Researcher: A glutamate on a loop of our target, an SCP2 domain-containing protein, sits ringed by heavy-chain residues of an antibody Fv.

The target sequence is: MRFGSNEYLQKVKEITNSDEKYEQMVKNEDATYTFIIEPEPEKGVKEGIVLGYSMKNGKMVDIWPGERETDFVISGSYGVWVDLVTGRMGVTSAFLQRKLRIRGEFSRILKLSKPTEYWIQLLRKIPTEFDGVYSKFNIGGES

The starting Fv is: VH: QVQLVQSGAEVKKPGASVKVSCKASGYTFTNSAIHWVRQAPGQGLEWMGYIRPERDTTKYNEKFRGKATMTSDTSASTAYMELSSLRSDDTAVYYCARKNYFEPTFAYWGQGTTVTVSS VL: DIVMTQSPSTLSASVGDRVTITCKASQDVIIQLAWYQQKPGKAPKLLISDADTLQSGVPSRFSGSGSGTEFTLTISSLQPDDFATYFCQQSANFTLTFGQGTKLEIK

Backbone model:
């Protein structure tokens, strides 16, 4: 399924809510998030992606395409997000190298790095098709 | 265009309550929180908290917890803020406001509702 | 809570003057700082986000600078429309806080 599509977002919610370890890691960190995935037209990614989700009591209660007000906004180029999802880059490294930018309450952002790293590993279970030059990094399904 | 239109001025006696409304238009009401900000006469601005209409999630500035109650009616695209047990120091202009989606700043404001508490 | 302290509280100036308003945060807010303009009887108007990012429709004579705990709003050549009260606001903490305001008056 295409990265950032409605089908992809629904699968993200399903996988997230099926994992008990992640639920325990974030059960006390209710928050809403926006991810801004910036286009790279020169690499065949003409359109950016904006998506968001809501976490409450360790569960993802909603995930959506497009713009909503959220507690945290995280932005970076499409290729950075591909590197994160495929495991070629760690979340902490991406922030330290300024490849991801964050807006929100900074005291809470640091607590979320380990849960986020684990969460991204769960996303690797989703059969994922990327755009442009990044299609060489597509993630195959496990069934 | 995003618009926030508030209810009219209120004059109340100490001990009463007041409910201010904020009708939103020009966007999907459940996509953004409605924040409340007060400004006492001759004073600066104080953030009171917000409501996210999607699931009626509220968060309060601790200073106003127990004083303010924020609610919404999604079918009317309207947020409400109720002040209880009014005292004279609750006299202020009360604004509703909304952020831009990706910025932690108030880009859209209601016109303000003056609440006067006097005996 | 992060305390935002503005200086001066009142500033008298003439049309054409360069004016500078400062905002000091009690804690590091990085660049999560906004500036608002408010005229009597009106709601605040957002001028600058992220310390230095001018909002659409705001004249280029307005500029912001700073990071960490000290921030500055500058009006390079004051116009009659600029006489108002100015507020800074931080968003680095859960509780959003505003500076006490700087009233810019005609001399």
């Amino acid at each position: 399924m295409r990265f950032g599509s409605n089908e992809y977002l629904q699968k993200v919610k399903e996988i997230t809510n099926s994992d008990e370890k992640y639920e325990q890691m974030v059960k006390n960190e209710d928050a809403t998030y926006t991810f801004i995935i910036e286009p790279e037209p020169e690499k065949g990614v003409k359109e950016g992606i904006v998506l968001g989700y809501s976490m409450k009591n360790g569960k993802m209660v909603d995930i959506w395409p497009g713009e909503r007000e959220t507690d945290f906004v995280i932005s970076g180029s499409y290729g950075v997000w591909v590197d994160l999802v495929t495991g070629r880059m760690g979340v902490t490294s991406a922030f330290l190298q300024r490849k991801l930018r964050i807006r929100g309450e900074f005291s809470r952002i640091l607590k979320l790095s380990k849960p986020t790293e684990y969460w991204i590993q769960l996303l690797r279970k989703i059969p994922t098709e990327f755009d442009g030059v990044y299609s060489k990094f597509n993630i195959g399904g496990e069934s | 265009q995003v618009q926030l239109v508030q209810s009219g001025a209120e004059v109340k006696k100490p001990g009463a309550s007041v409910k201010v409304s904020c009708k939103a238009s020009g966007y999907t009401f459940t996509n953004s929180a409605i924040h409340w900000v007060r400004q006492a006469p001759g004073q600066g601005l104080e953030w009171m908290g917000y409501i996210r209409p999607e699931r009626d999630t509220t968060k309060y500035n601790e200073k106003f917890r127990g004083k303010a109650t924020m609610t919404s009616d999604t079918s009317a695209s309207t947020a409400y803020m109720e002040l209880s047990s009014l005292r004279s120091d609750d006299t202020a202009v009360y604004y509703c406001a909304r952020k831009n989606y990706f910025e932690p700043t108030f880009a859209y404001w209601g016109q303000g509702t003056t609440v006067t508490v006097s005996s | 809570d992060i305390v935002m302290t503005q200086s001066p509280s009142t500033l008298s100036a003439s049309v054409g003057d360069r004016v500078t308003i400062t905002c000091k945060a009690s804690q590091d807010v990085i660049i999560q700082l906004a500036w608002y303009q408010q005229k009597p009887g009106k709601a605040p108007k957002l001028l600058i986000s992220d310390a230095d990012t001018l909002q659409s429709g705001v004249p280029s004579r307005f500029s912001g600078s700073g990071s960490g705990t000290e921030f500055t709003l500058t009006i390079s050549s004051l116009q009659p429309d600029d006489f108002a009260t100015y507020f800074c606001q931080q968003s680095a903490n859960f509780t959003l806080t505003f500076g006490q305001g700087t009233k810019l008056e005609i001399k």

What surrounds that glutamate?

Modeller: All structures and binding outcomes here are computed, not measured. Numbering runs sequentially along each chain rather than by an antibody scheme. The glutamate is target E69, which hydrogen-bonds with heavy N31, S32, A33, H35 and R52. The light chain meets another stretch, around target R103 to F106. Each round mutates the parent, meaning the best design so far.

Researcher: What happens with light I30→T and D50→R?

Modeller: Predicted affinity decreases sharply. In the parent, light I30 rests against target F106 and light D50 forms a salt bridge with target R103. The variant cannot be placed reliably. Arginine facing arginine could repel, and threonine offers the ring less nonpolar surface, but the two effects are not separated.

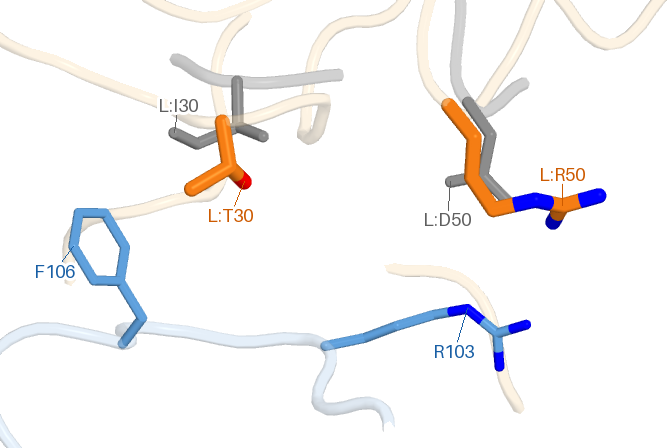
Light D50→R and I30→T near target R103 and F106, with old side chains gray, new ones orange and target residues blue. Dashes in these pictures mark polar contacts in a single prediction; the description keeps to bonds found in a majority of the models.

Researcher: And light S91→R, A92→V and F94→M, in CDR-L3?

Modeller: This variant is predicted to bind far more weakly. The original residues only graze the target's G104 to F106 loop, and no dependable arrangement emerges afterwards, so the contacts do not explain the loss.

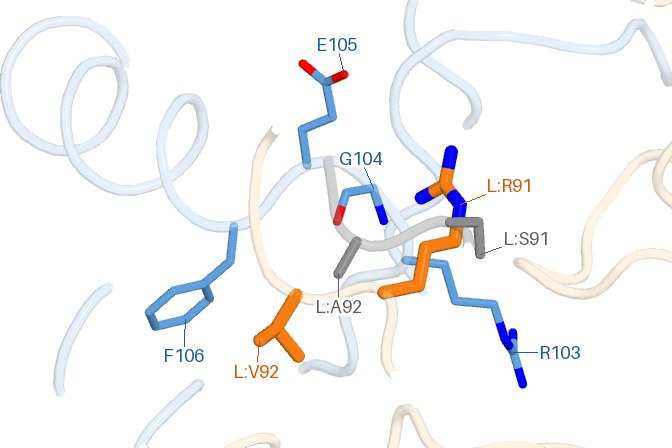
Light A92→V and S91→R beside target R103, G104, E105 and F106.

Researcher: What about light A92→V alone?

Modeller: Predicted binding is essentially unchanged, so the parent stays. Alanine skims the target loop, while the valine version makes a backbone hydrogen bond with target F106. The previous loss therefore probably involves light S91→R or F94→M.

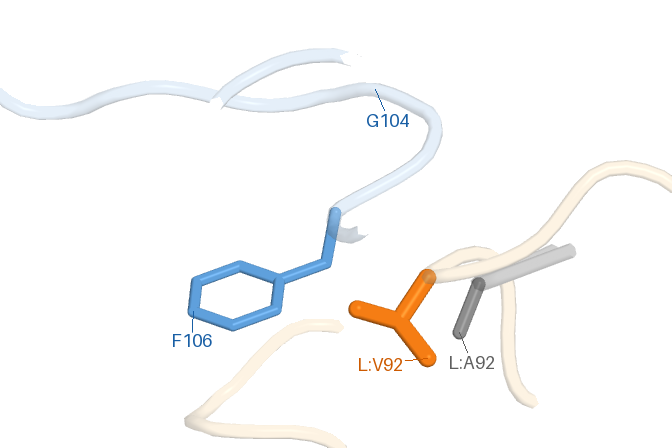
Light A92→V beside target G104 and F106.

Researcher: How does heavy Y101→S fare, in CDR-H3?

Modeller: Predicted binding is reduced. The tyrosine lies along target E67, R68 and E69. The serine variant's placement is uncertain, but such a short side chain presumably cannot cover that loop.

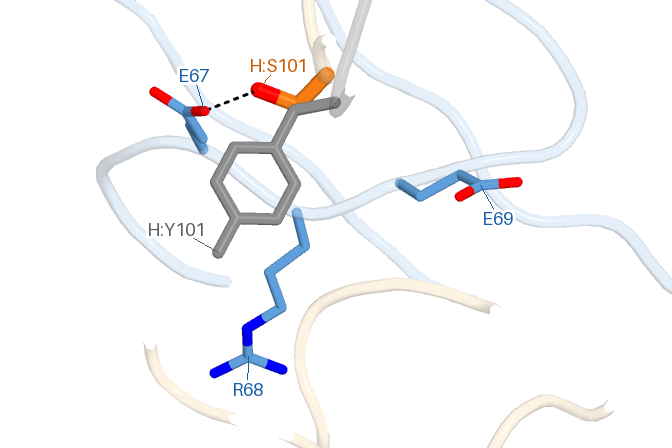
Heavy Y101→S with target E67, R68 and E69.

Researcher: And heavy Y101→A?

Modeller: Predicted affinity decreases here too. Of the tyrosine's partners, alanine keeps only target E67, and heavy S32 loses its hydrogen bond to target E69. The ring may help seat its neighbours as well as supply surface.

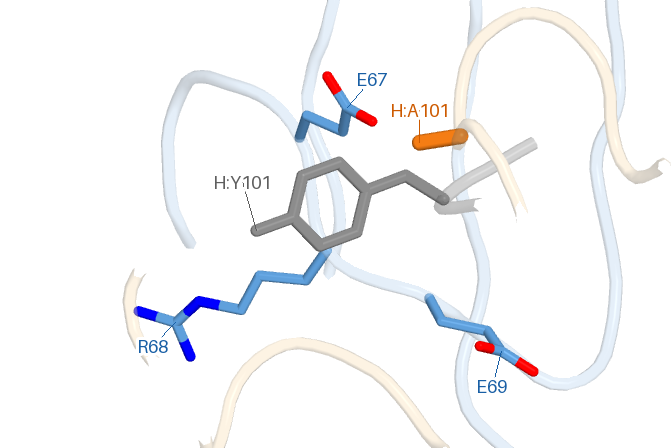
Heavy Y101→A with target E67, R68 and E69.

Researcher: What comes of heavy A33→G with light V29→W?

Modeller: The pair is predicted to bind more weakly. In the parent, heavy A33 bonds through its backbone to target E69, and light V29 brushes target F106. No trustworthy complex shows the replacements. Glycine might loosen its loop, or tryptophan might crowd its surroundings.

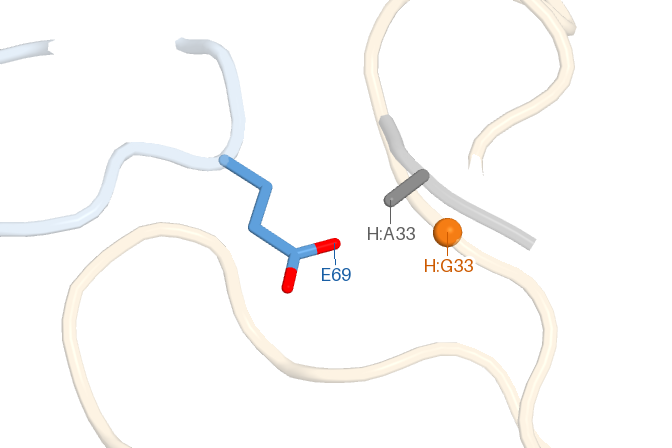
Heavy A33→G next to target E69.

Researcher: Take heavy E54→K, R55→I and Y101→R together.

Modeller: Predicted binding is greatly reduced. These remove the heavy E54 salt bridge to target R68, the tyrosine ring, and a glancing contact between heavy R55 and target V61. The new contacts are uncertain, though added positive charge near target R68 could be unfavorable.

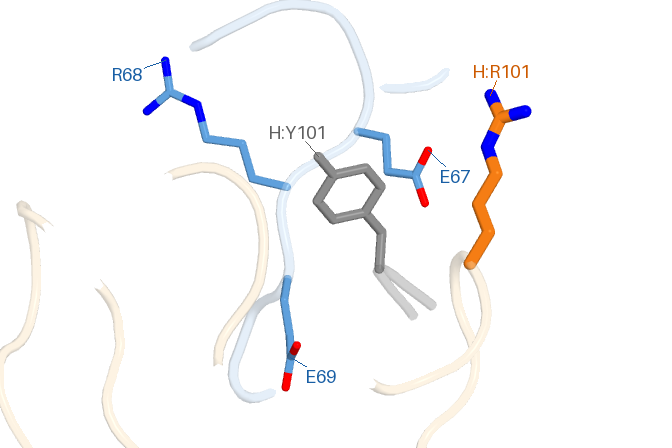
Heavy Y101→R with target E67, R68 and E69.

Researcher: What about heavy S32→K, R52→Y and E54→W?

Modeller: There is a large decrease in predicted affinity. In the parent, heavy S32 and R52 hydrogen-bond to target E69, while heavy R52 and E54 pair with target D71 and R68 respectively. The variant has no reliable placement, but its bulky replacements plausibly disrupt this polar network.

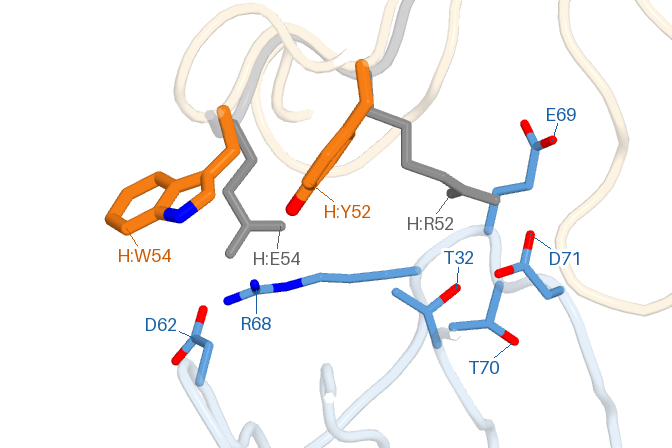
Heavy R52→Y and E54→W, laid onto the parent's pose, near target D62, R68, E69 and D71.

Researcher: And heavy N31→H, R55→Y and P104→R?

Modeller: Predicted affinity increases greatly, and this becomes the parent. Heavy H31 keeps the packing against target R68 and the backbone bond to target E69, though asparagine's hydrogen bond to R68 is absent in this model. Heavy Y55 makes no lasting contact. Heavy R104 lies against target V73, whereas proline only grazed target R103. That longer reach may help, but no mutation can be credited alone.

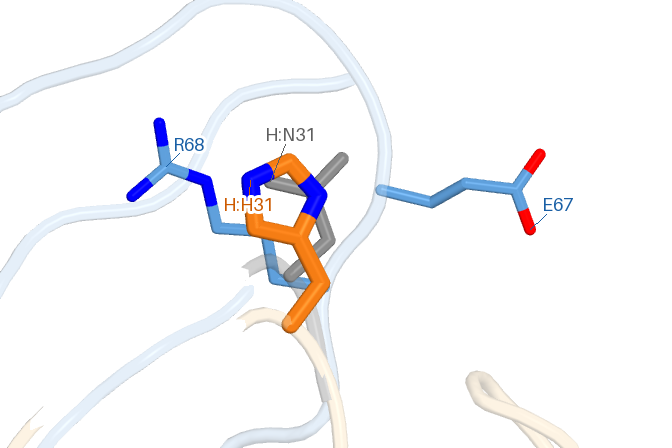
Heavy N31→H beside target E67 and R68.

Researcher: What does heavy F102→R do?

Modeller: Predicted binding is improved, and the mutation is carried forward. Phenylalanine contacts target T34, I36, V50 and E67. Arginine keeps I36 and E67 and adds a salt bridge to the latter. Its nonpolar stem and charged tip seem to suit a hydrophobic patch bordered by an acid.

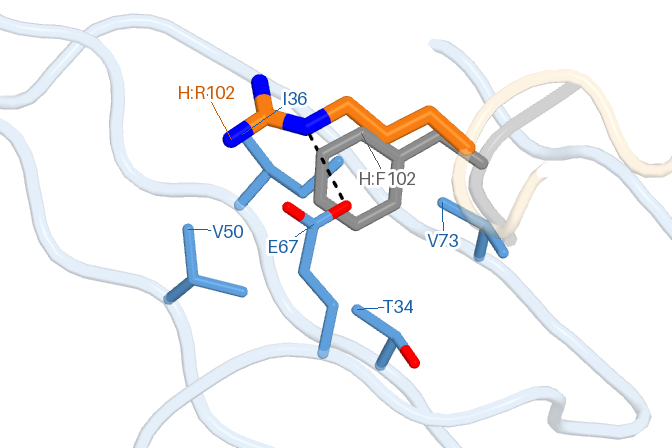
Heavy F102→R among target T34, I36, V50, E67 and V73.

Researcher: How about light I31→D with A92→I?

Modeller: This variant is predicted to bind more tightly and takes over as parent. Light I31 has no stable contact, whereas the aspartate forms a salt bridge with target R101, which light D50 now engages too. The backbone bond from light position 92 moves from target F106 to E105. Charge pairing is a plausible cause, although the mutations are not separated.

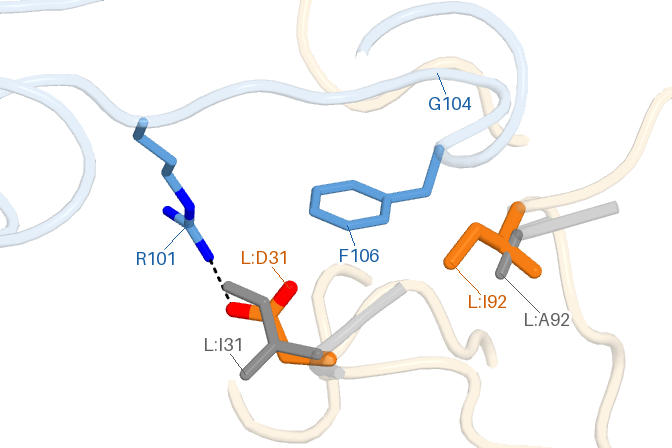
Light A92→I and I31→D with target R101, G104 and F106.

Researcher: What does heavy Y101→A do in this parent?

Modeller: Predicted affinity decreases. Alanine hardly reaches the target E67 to E69 stretch that tyrosine covers. Heavy R104 gains contact with target R103, apparently without making up the difference.

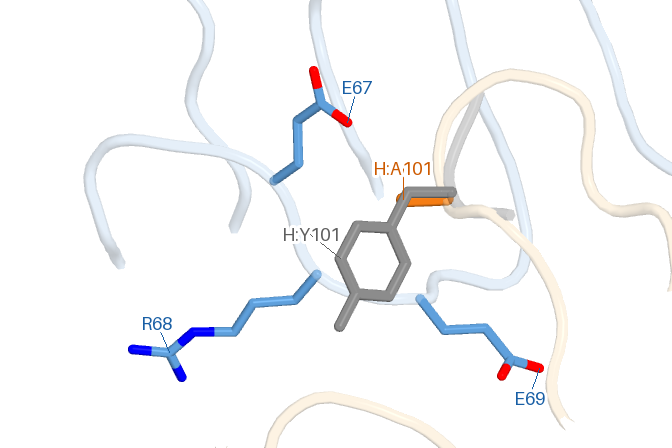
Heavy Y101→A beside target E67, R68 and E69.

Researcher: And light N93→G with F94→K?

Modeller: Predicted binding is about unchanged, and the parent is kept. Light position 93 still just brushes target E105, while the lysine settles against it more closely than phenylalanine. The light I92 backbone bond shifts from target E105 to F106, and heavy E54 loses its salt bridge to target R68. Gains and losses may cancel.

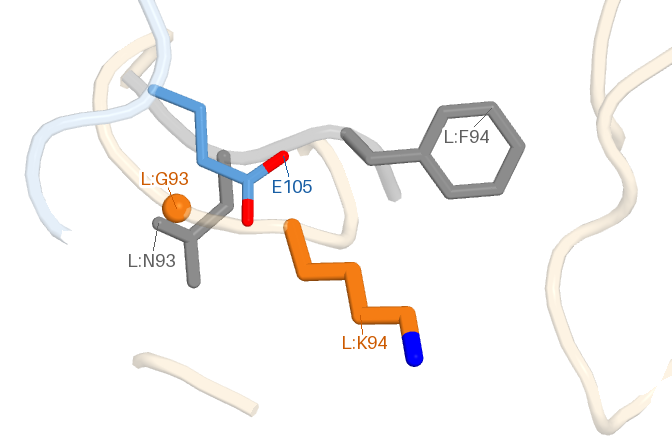
Light F94→K and N93→G near target E105.

Researcher: What follows from heavy H31→F with Y101→A?

Modeller: The design is predicted to bind more weakly. Phenylalanine preserves the packing against target R68 and the backbone bond to target E69, but lacks the hydrogen bond histidine makes to R68 in this parent. Alanine again leaves the loop mostly uncovered, while heavy R104 picks up target R103. Heavy Y101→A alone gives a similar outcome, so the phenylalanine's effect is unclear.

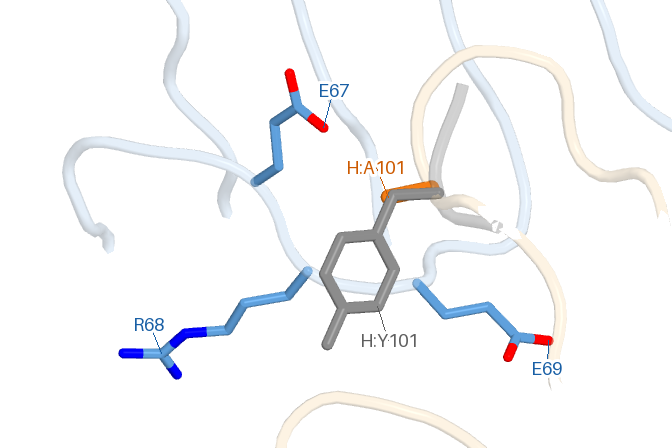
Heavy Y101→A facing target E67, R68 and E69.

Researcher: How do heavy Y101→F and light D50→I fare?

Modeller: Predicted binding is reduced. Phenylalanine keeps the tyrosine's packing partners. Isoleucine touches target R103 but gives up the salt bridges to target R101 and R103. Light D31 switches from target R101 to R103, and heavy R102 loses its backbone hydrogen bond to target R103. This points toward the missing aspartate, although a role for the tyrosine hydroxyl is not excluded.

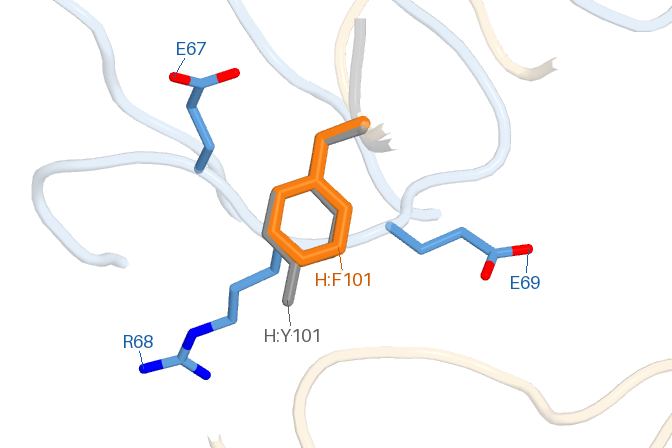
Heavy Y101→F with target E67, R68 and E69.

Researcher: And heavy R102→F?

Modeller: Predicted affinity decreases, so arginine stays. Phenylalanine adds contact with target V50 but loses the salt bridge to target E67 and the backbone bond to target R103. The light I92 backbone bond also moves from target E105 to F106. As in the opposite swap, charge pairing appears to outweigh extra nonpolar contact.

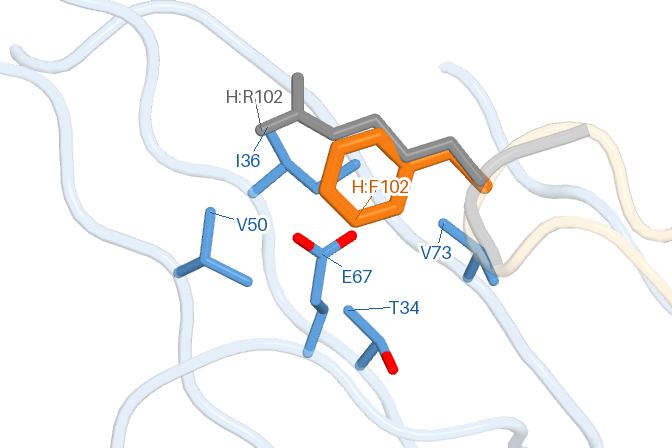
Heavy R102→F among target T34, I36, V50, E67 and V73.

Researcher: Which design ranks highest overall?

Modeller: The one carrying heavy N31→H, R55→Y, F102→R and P104→R with light I31→D and A92→I. It is predicted to bind far more tightly than the start, and its interface is modelled with confidence.

Its sequence is: VH: QVQLVQSGAEVKKPGASVKVSCKASGYTFTHSAIHWVRQAPGQGLEWMGYIRPEYDTTKYNEKFRGKATMTSDTSASTAYMELSSLRSDDTAVYYCARKNYRERTFAYWGQGTTVTVSS VL: DIVMTQSPSTLSASVGDRVTITCKASQDVIDQLAWYQQKPGKAPKLLISDADTLQSGVPSRFSGSGSGTEFTLTISSLQPDDFATYFCQQSINFTLTFGQGTKLEIK

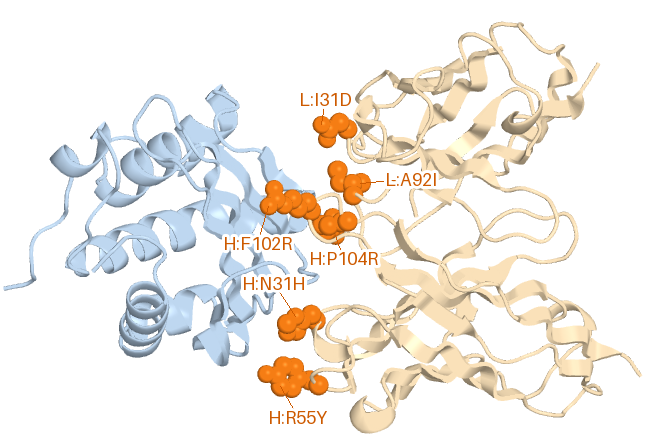
The whole final complex, with the target pale blue, the binder pale orange and side chains that differ from the start as orange spheres.

Researcher: What does this target want from a binder?

Modeller: The predictions favor a polar cradle for target E69, built from heavy H31, S32, A33, H35 and R52, with heavy E54 pairing with target R68. They favor an aromatic ring at heavy 101 to cover that loop, and arginine at heavy 102 to span target I36 and E67. The best design also sets heavy R104 against target V73, light I30 against target F106, and acidic light D31 and D50 opposite target R101 and R103, though the evidence for these comes from combined mutations. Light 92 to 94 tolerate some variation.

The predictions argue against shrinking heavy 101. Less certainly, because those mutations come in groups, they also argue against putting bulky residues into the cradle or removing the negative charge at light 50.